The target is a DUF1492 domain-containing protein from Bacillota.

Target sequence: MTAKEYLGQAYRLDQRIDAKLEQVSNLRALATKATATISDMPRSSSPNLQHMESTILKIIDLEQEINEDIDRLVDLKKEITAAIKVVTVPEYQMVLELRYLCYKRWEEIAVSMNYTTANVFLIHGKALREIHVPA

Starting binder sequence: DARESAIAIAFPALFNPEGRAFLREALRKFRELVRSARRSGDEPPTAELLSFLSFIRRALEVGFSAWIERRLRERREQ

The predicted pose of the binder on its target:
Amino acid sequence: MTAKEYLGQAYRLDQRIDAKLEQVSNLRALATKATATISDMPRSSSPNLQHMESTILKIIDLEQEINEDIDRLVDLKKEITAAIKVVTVPEYQMVLELRYLCYKRWEEIAVSMNYTTANVFLIHGKALREIHVPA
Amino acid sequence: DARESAIAIAFPALFNPEGRAFLREALRKFRELVRSARRSGDEPPTAELLSFLSFIRRALEVGFSAWIERRLRERREQ
């Protein structure tokens, strides 16, 4: 695994958590709709009861995944923070923090540091060489 | 009310293997009651099943909101 892949893991997991949160929201709306349908026609609602049950089980499973992913994200961010702190050159450390912990775009990093984007890319390349990727 | 308080207490159990096993076992028993009633020509307990599913849905909404908001704060603070 490259240093760039290693440092980028937190952003990818963050995006995965957001996607799962959106899916939970959608499943809750389906479960609420199924409840309303059954209340309107209770005696002929056996397939709708099975659908509501299935939806609830999916919500339970997905919420457990979100909790596990948040645990992983917290641990991963601590690990990445520690790895970046080993890089003692201030400009190298700043580029890595802004990119991989603050999720800044390259243009935003350049403005923040009063550098050209090309210079930020050069600094980033040098900073990555100082990162120790765990085995 | 008392139902909402019970839901708030029960929600952490839904995120451990014992709590999830309890939920699945309860659903299995309700399915058996429905099958038995249909085999005997009796009225199946569909209203009771709907009430149980509605309770679990509300428990997930209340408990998830309480727990996930705290977890999302931890996510933001990292």
């Amino acid at each position: 695994m490259t240093a760039k892949e290693y440092l980028g893991q937190a952003y990818r997991l963050d995006q995965r958590i957001d996607a799962k949160l959106e899916q939970v929201s959608n499943l809750r709306a389906l479960a609420t709709k199924a409840t309303a349908t059954i209340s309107d026609m209770p005696r002929s609602s056996s397939p709708n009861l099975q659908h509501m049950e299935s939806t609830i089980l999916k919500i339970i499973d997905l919420e457990q995944e979100i909790n596990e992913d948040i645990d992983r994200l917290v641990d991963l961010k601590k690990e990445i923070t520690a790895a970046i702190k080993v890089v003692t050159v201030p400009e190298y450390q700043m580029v890595l923090e802004l990119r991989y912990l603050c999720y800044k775009r390259w243009e935003e990093i350049a403005v923040s540091m009063n550098y050209t984007t090309a210079n930020v890319f050069l600094i980033h390349g040098k900073a990555l060489r100082e990162i120790h990727v765990p085995a | 009310d008392a139902r909402e308080s019970a839901i708030a207490i029960a929600f952490p159990a839904l995120f451990n293997p014992e709590g999830r096993a309890f939920l699945r076992e309860a659903l299995r028993k309700f399915r058996e009651l429905v099958r038995s009633a249909r085999r005997s020509g009796d009225e199946p307990p569909t209203a009771e099943l709907l009430s149980f599913l509605s309770f679990i849905r509300r428990a997930l909404e209340v408990g998830f909101s309480a727990w996930i908001e705290r977890r999302l704060r931890e996510r933001r603070e990292q």

Nothing here has been tested at the bench, so every structure and every change in binding is a computed prediction.

## Trial 1: Positions 15, 34 and 60

We begin with F15Q, V34A and L60A, and predicted binding is weaker. The binder's loop residue Phe15 rests against target Glu63 and Gln64, Leu60 in helix 3 meets target Ile60, and Val34 has no lasting partner. The variant cannot be placed reliably. Shrinking Leu60 may remove useful hydrophobic surface, but the mutations are not tested separately.

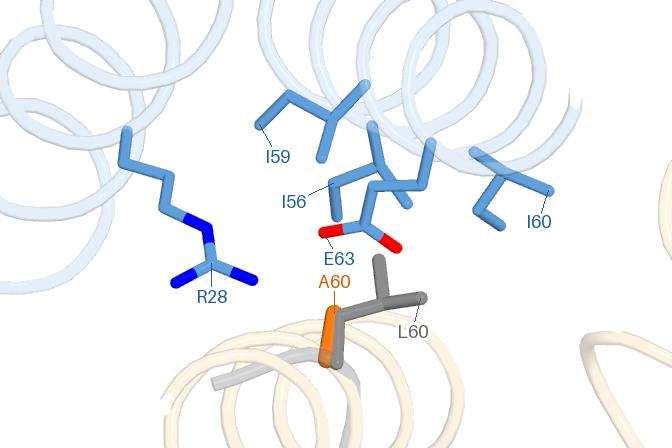
L60A is shown near target Ile56, Ile59 and Ile60, with the old side chain gray, the new one orange and target residues blue. Dashes in these pictures mark polar contacts in a single prediction; the description keeps to bonds found in a majority of the models.

## Trial 2: Positions 15, 49 and 54

With F15H, L49Y and S54Y, predicted binding is essentially unchanged. His15 gives up the phenylalanine's contacts. In helix 3, where the old residues only grazed the target, Tyr49 leans on target Leu49 and hydrogen-bonds to Glu53, while Tyr54 meets target Thr35. Gains and losses may cancel, and we keep the starting sequence as the parent.

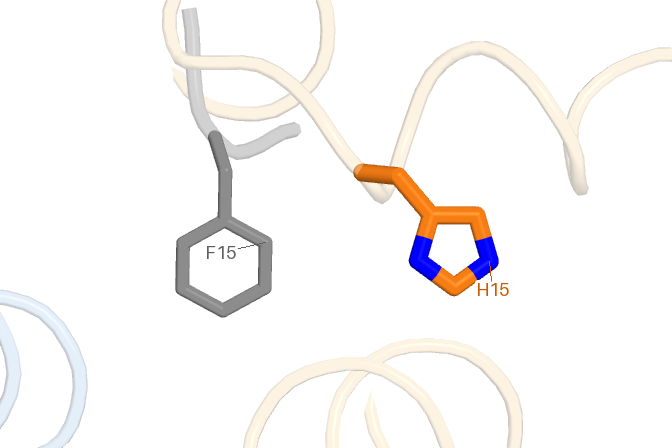
F15H is shown with the old binder laid onto the new pose, and no target residue is near enough to draw.

## Trial 3: Positions 11, 15 and 49

F11M, F15K and L49A weaken predicted binding. Binder Phe11 has no regular target contact, Phe15 lies against target Glu63 and Gln64, and binder Leu49 just brushes the target. No dependable complex emerges, so the contacts cannot tell us which change matters.

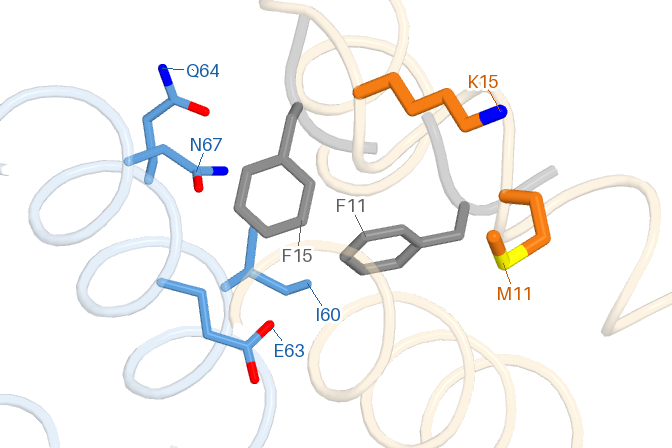
F15K and F11M appear near target Ile60, Glu63, Gln64 and Asn67, with the variant laid onto the earlier pose.

## Trial 4: Positions 61 and 64

Next come E61D and F64Y, both in helix 3, and predicted binding is weaker. In the parent sequence, Glu61 skims target Arg28 and Thr32, and Phe64 sits against target Arg28 and Glu63. These are conservative changes, a shorter acid and an added hydroxyl, yet the binder's placement becomes uncertain. The contacts do not explain why.

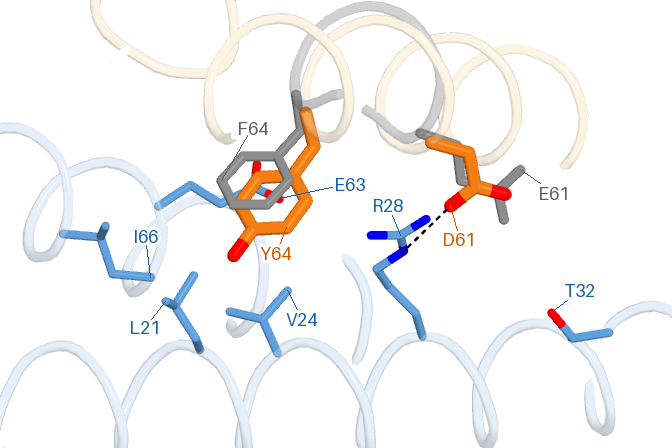
F64Y and E61D are drawn with target Val24, Arg28, Thr32 and Glu63.

## Trial 5: Positions 15 and 27

The pair F15L and L27M also gives weaker predicted binding. Besides the Phe15 contacts, this alters Leu27 of helix 2, which lies against target Glu53 and Leu57. A flexible methionine might fit there less well than a branched side chain, but without a trustworthy pose that is a guess.

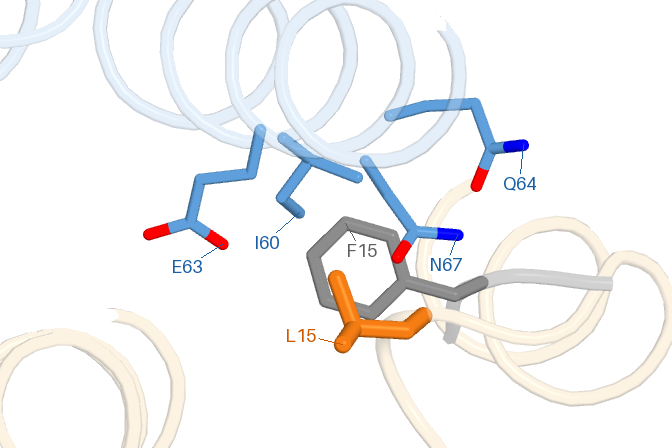
F15L is shown beside target Ile60, Glu63, Gln64 and Asn67.

## Trial 6: Positions 54 and 64

Now we combine S54D with F64Y, and predicted binding is much stronger. Asp54, like the serine, only grazes target Thr35 and Met52. Tyr64 keeps the contact with target Glu63 but loses Arg28. Along helix 3, Arg57 reaches target Ile56, Ser65 hydrogen-bonds to target Glu63 and Ile68 meets target Asn67, although Phe15 and Arg75 shed some contacts.

Perhaps the helix seats better as a whole. Recall that F64Y fared differently in trial 4, so we cannot credit it alone. This variant becomes the parent sequence.

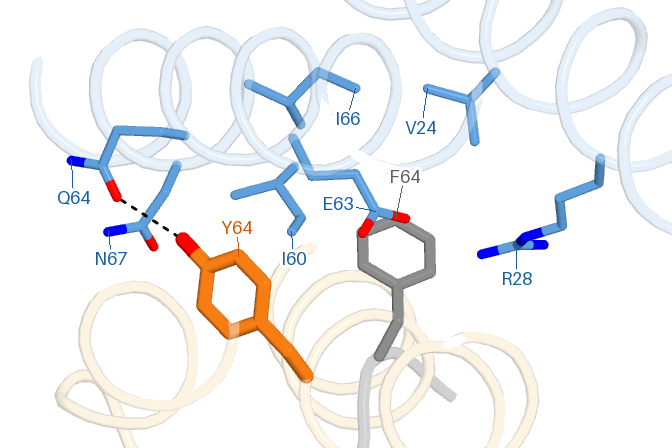
F64Y is shown among target Val24, Arg28, Glu63 and Ile66.

## Trial 7: Positions 35 and 47

R35E and A47R leave predicted binding weaker. Binder position 35 stays clear of the target with either charge, and Arg47, unlike the alanine, just reaches target Pro42. Elsewhere, Arg75 gains a salt bridge to target Asp18, but the new Ser65 and Ile68 contacts disappear. The cost seems indirect.

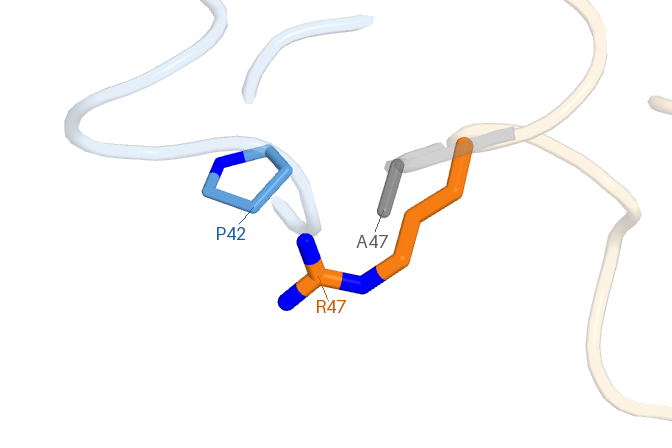
A47R is drawn next to target Pro42.

## Trial 8: Positions 31 and 57

With R31E and R57Y, predicted binding is much weaker, and no reliable pose remains. Binder Arg31 forms a salt bridge with target Glu53, so a glutamate would replace attraction with repulsion. Binder Arg57 lies along target Ala31, Met52 and Ile56 and hydrogen-bonds to Thr35, which a rigid ring may not manage. Either change could be responsible.

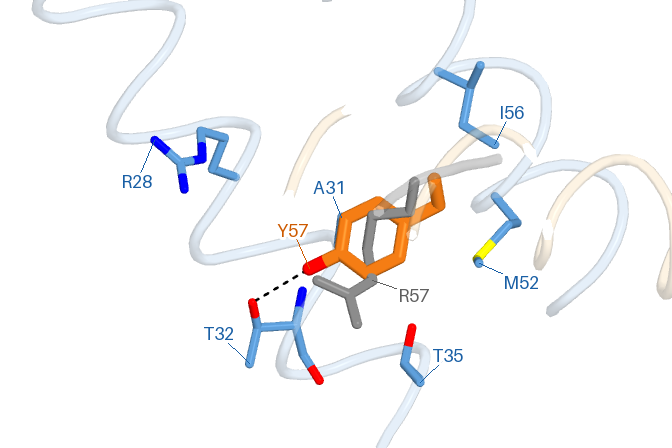
R57Y is shown with target Ala31, Thr35, Met52 and Ile56.

## Trial 9: Positions 24, 53 and 67

R24M, L53Y and W67L sharply weaken predicted binding. Methionine cannot keep binder Arg24's salt bridge to target Asp61. Binder Leu53 nestles among target Leu49, Met52, Glu53 and Ile56, where tyrosine may be too bulky, and Trp67 rests on target Asn67. The variant's position is too uncertain to test these ideas.

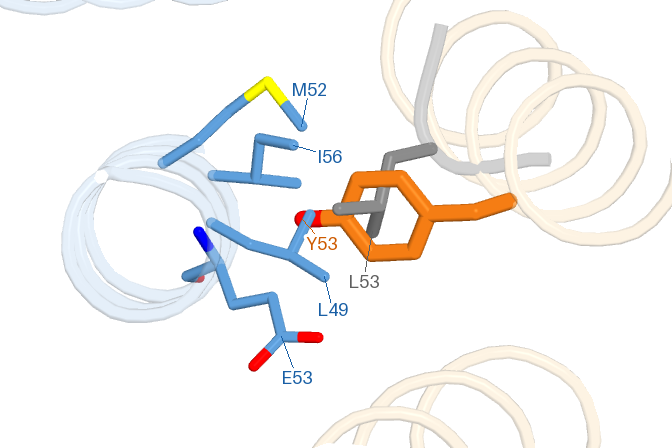
L53Y is shown among target Leu49, Met52, Glu53 and Ile56.

## Trial 10: Positions 15, 70 and 71

For F15Q, R70K and R71K, the prediction is weaker binding. Binder positions 15 and 70 have no persistent contact before or after. Lys71 retains the salt bridge to target Asp71 but loses the arginine's hydrogen bonds to Asn67, plausibly because an amine has less reach than a branched guanidinium group. Binder Glu74 also ends up near the like-charged target Asp71.

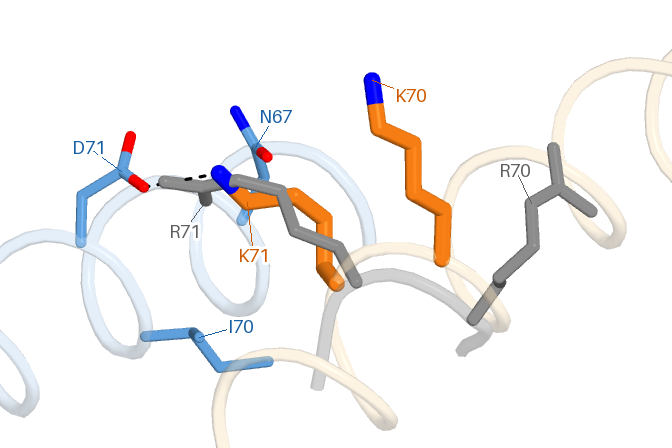
R71K and R70K are drawn with target Asn67, Ile70 and Asp71.

## Trial 11: Positions 24 and 67

R24K and W67I make predicted binding stronger. In helix 2, Lys24 preserves the salt bridge to target Asp61 while moving from Ile60 to Leu57. In helix 3, tryptophan met only target Asn67, whereas Ile67 also reaches Glu63 and Ile66.

The pose shifts, bringing binder Thr46, Ile56 and Leu60 against target Leu49, Ile56 and Glu63, respectively, at the expense of some other contacts. The smaller side chain may let the helices settle together, though neither mutation is isolated. Both enter the parent sequence.

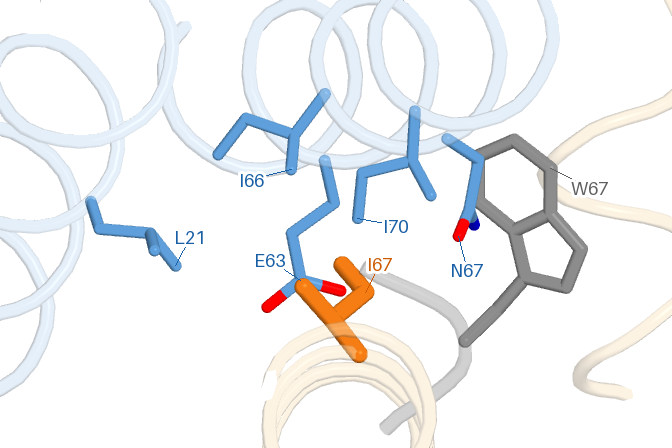
W67I is shown near target Glu63, Ile66 and Asn67, with the old binder laid onto the new pose.

## Trial 12: Positions 15, 49 and 74

After F15Y, L49M and E74D, predicted binding is far weaker. In the current pose, Phe15 contacts target Glu63, Gln64 and Asn67, but Tyr15 merely brushes Asn67. Met49 still meets target Leu49. Asp74 keeps the salt bridge to target Lys77 and stays near Asp14, but no longer reaches Leu73. These lost contacts may contribute, without clearly explaining so large a drop.

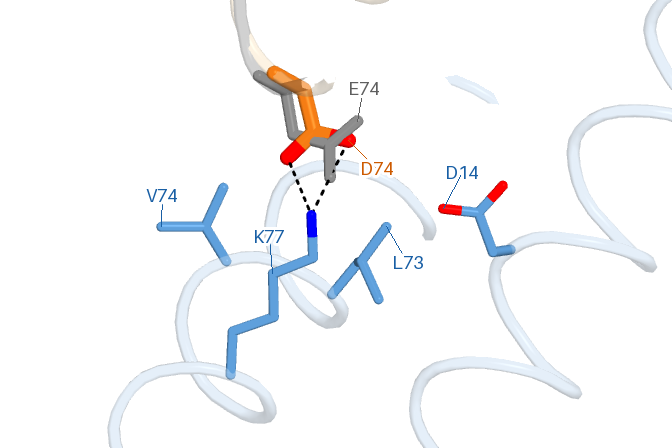
E74D is shown with target Asp14, Leu73, Val74 and Lys77.

## Trial 13: Positions 43 and 53

E43L with L53M gives weaker predicted binding. The binder's loop loses its salt bridge to target Arg43, and Leu43 only skims Pro42. Met53 keeps target Met52 but trades Leu49, Glu53 and Ile56 for Thr35 and Ile38. Binder residues 46, 49 and 50 lose contacts too, suggesting that this end of helix 3 is displaced.

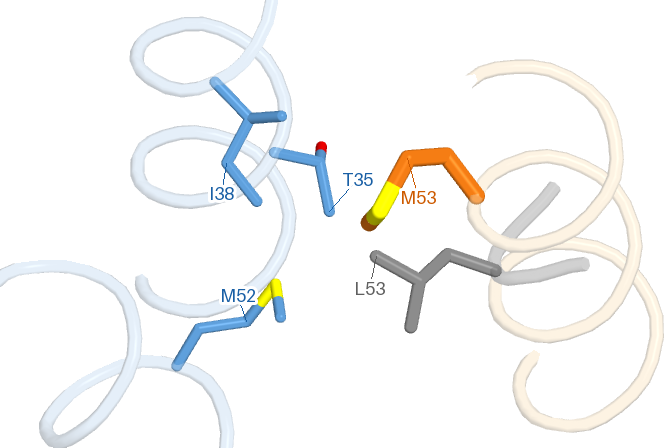
L53M appears near target Thr35, Ile38 and Met52, with the old binder laid onto the new pose.

## Trial 14: Positions 15 and 64

Here we pair F15Y with Y64W, and predicted binding is much weaker. Tyr15 again only grazes target Asn67. Trp64 keeps target Val24 and Arg28 and adds Leu21, Glu63 and Ile66, but binder Ile56, Leu60 and Ile67 each lose contact area. The larger ring may prop the helices apart, although F15Y is common to this loss and that of trial 12.

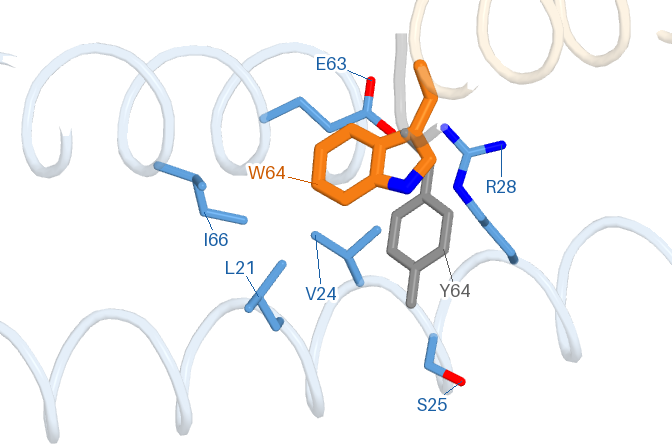
Y64W is drawn among target Leu21, Val24, Arg28, Glu63 and Ile66.

## Trial 15: Positions 11 and 60

F11Y and L60R produce far weaker predicted binding and a different pose. Binder position 11 stays off the target. Arg60 forms a salt bridge with target Glu63 but abandons the leucine's contacts with Ile59 and Ile60. Together with trial 1, this suggests that the patch needs a sizeable nonpolar partner.

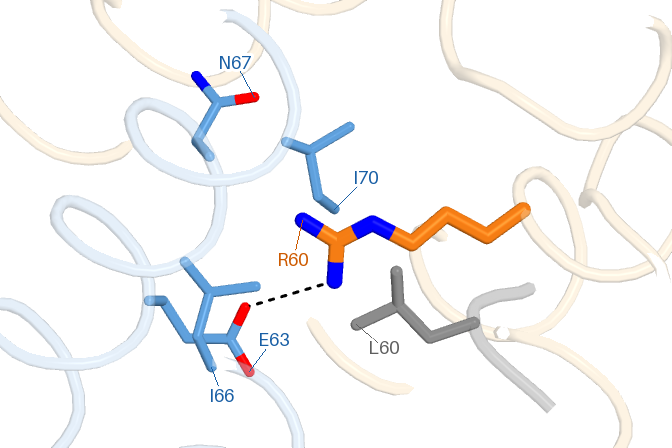
L60R is shown with target Glu63, Ile66, Asn67 and Ile70, with the old binder laid onto the new pose.

## Trial 16: Positions 15, 38 and 61

With F15Q, R38E and E61D, predicted binding is stronger. Gln15 drops the phenylalanine's contacts, and Glu38 in helix 2 exchanges a hydrogen bond to target Ser46 for a glancing contact with Ser44. Asp61, however, forms a salt bridge with target Arg28, which glutamate only skimmed, and binder Arg57 regains target Ile56.

The salt bridge is a plausible contributor, but F15Q and E61D each appeared in variants with weaker predicted binding, so context seems to matter. All three mutations join the parent sequence.

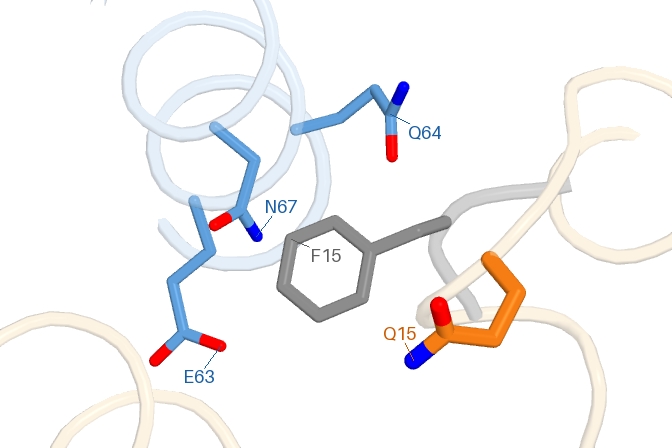
F15Q is shown near target Glu63, Gln64 and Asn67.

## Trial 17: Positions 27, 34 and 49

L27I, V34A and L49Y leave predicted binding about level. Ile27 keeps target Leu57 and adds Glu53, while binder position 34 remains out of contact. Tyr49 holds target Leu49 and hydrogen-bonds to Glu53, as in trial 2. The extra contacts bring no net gain, so the parent sequence stands.

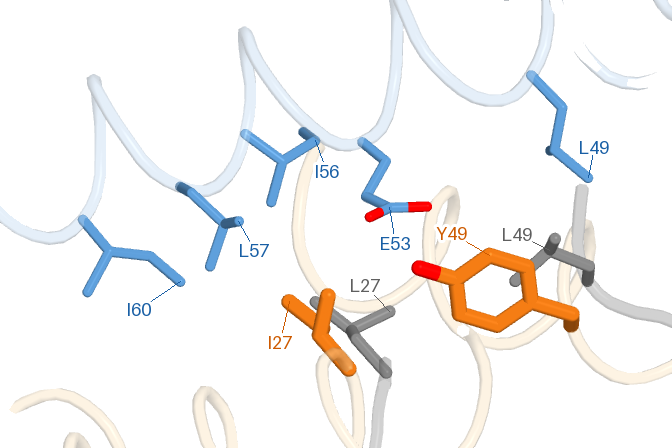
L27I and L49Y are drawn with target Leu49, Glu53, Ile56 and Leu57.

## The design and its target

The best design comes from trial 16 and carries F15Q, R24K, R38E, S54D, E61D, F64Y and W67I. Its interface is modelled with confidence, and its predicted binding is much stronger than at the start.

Final binder sequence: DARESAIAIAFPALQNPEGRAFLKEALRKFRELVRSAERSGDEPPTAELLSFLDFIRRALDVGYSAIIERRLRERREQ

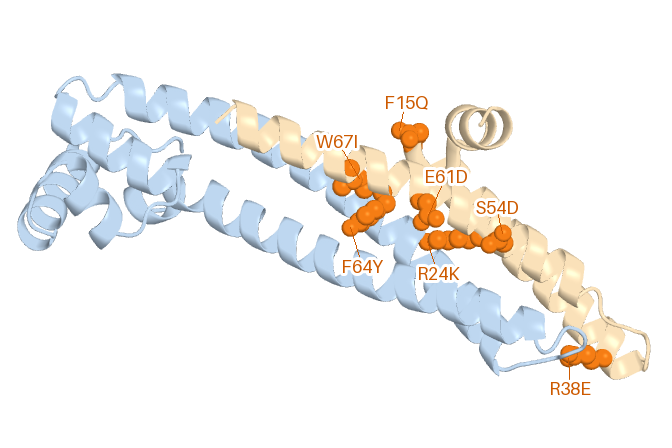
The final complex shows the target in pale blue, the binder in pale orange and the side chains changed from the start as orange spheres.

So what does this target want? Most mutations come in groups, which makes the advice tentative. The predictions favor aliphatic side chains along helix 3: binder Leu50, Leu53, Ile56, Leu60 and Ile67 cover target Ile38, Met52, Ile56, Ile59, Ile60 and Ile66. Beside them, binder Leu27 meets target Leu57, and Tyr64 lies against target Val24 and Arg28.

Around that core, they favor complementary charges. Binder Lys24 and Arg31 pair with target Asp61 and Glu53, and binder Asp61 with target Arg28. In the final pose, binder Arg70 serves target Asn67 and Asp71, while Arg71 and Arg75 face target Asp14 and Asp18.

The predictions argue against alanine or arginine at binder position 60, larger side chains at 53, tryptophan at 64, tyrosine at 15 or 57, and losing the positive charge at 24 or 31. Above all, they favor keeping the helices well seated together over adding contacts at any single residue.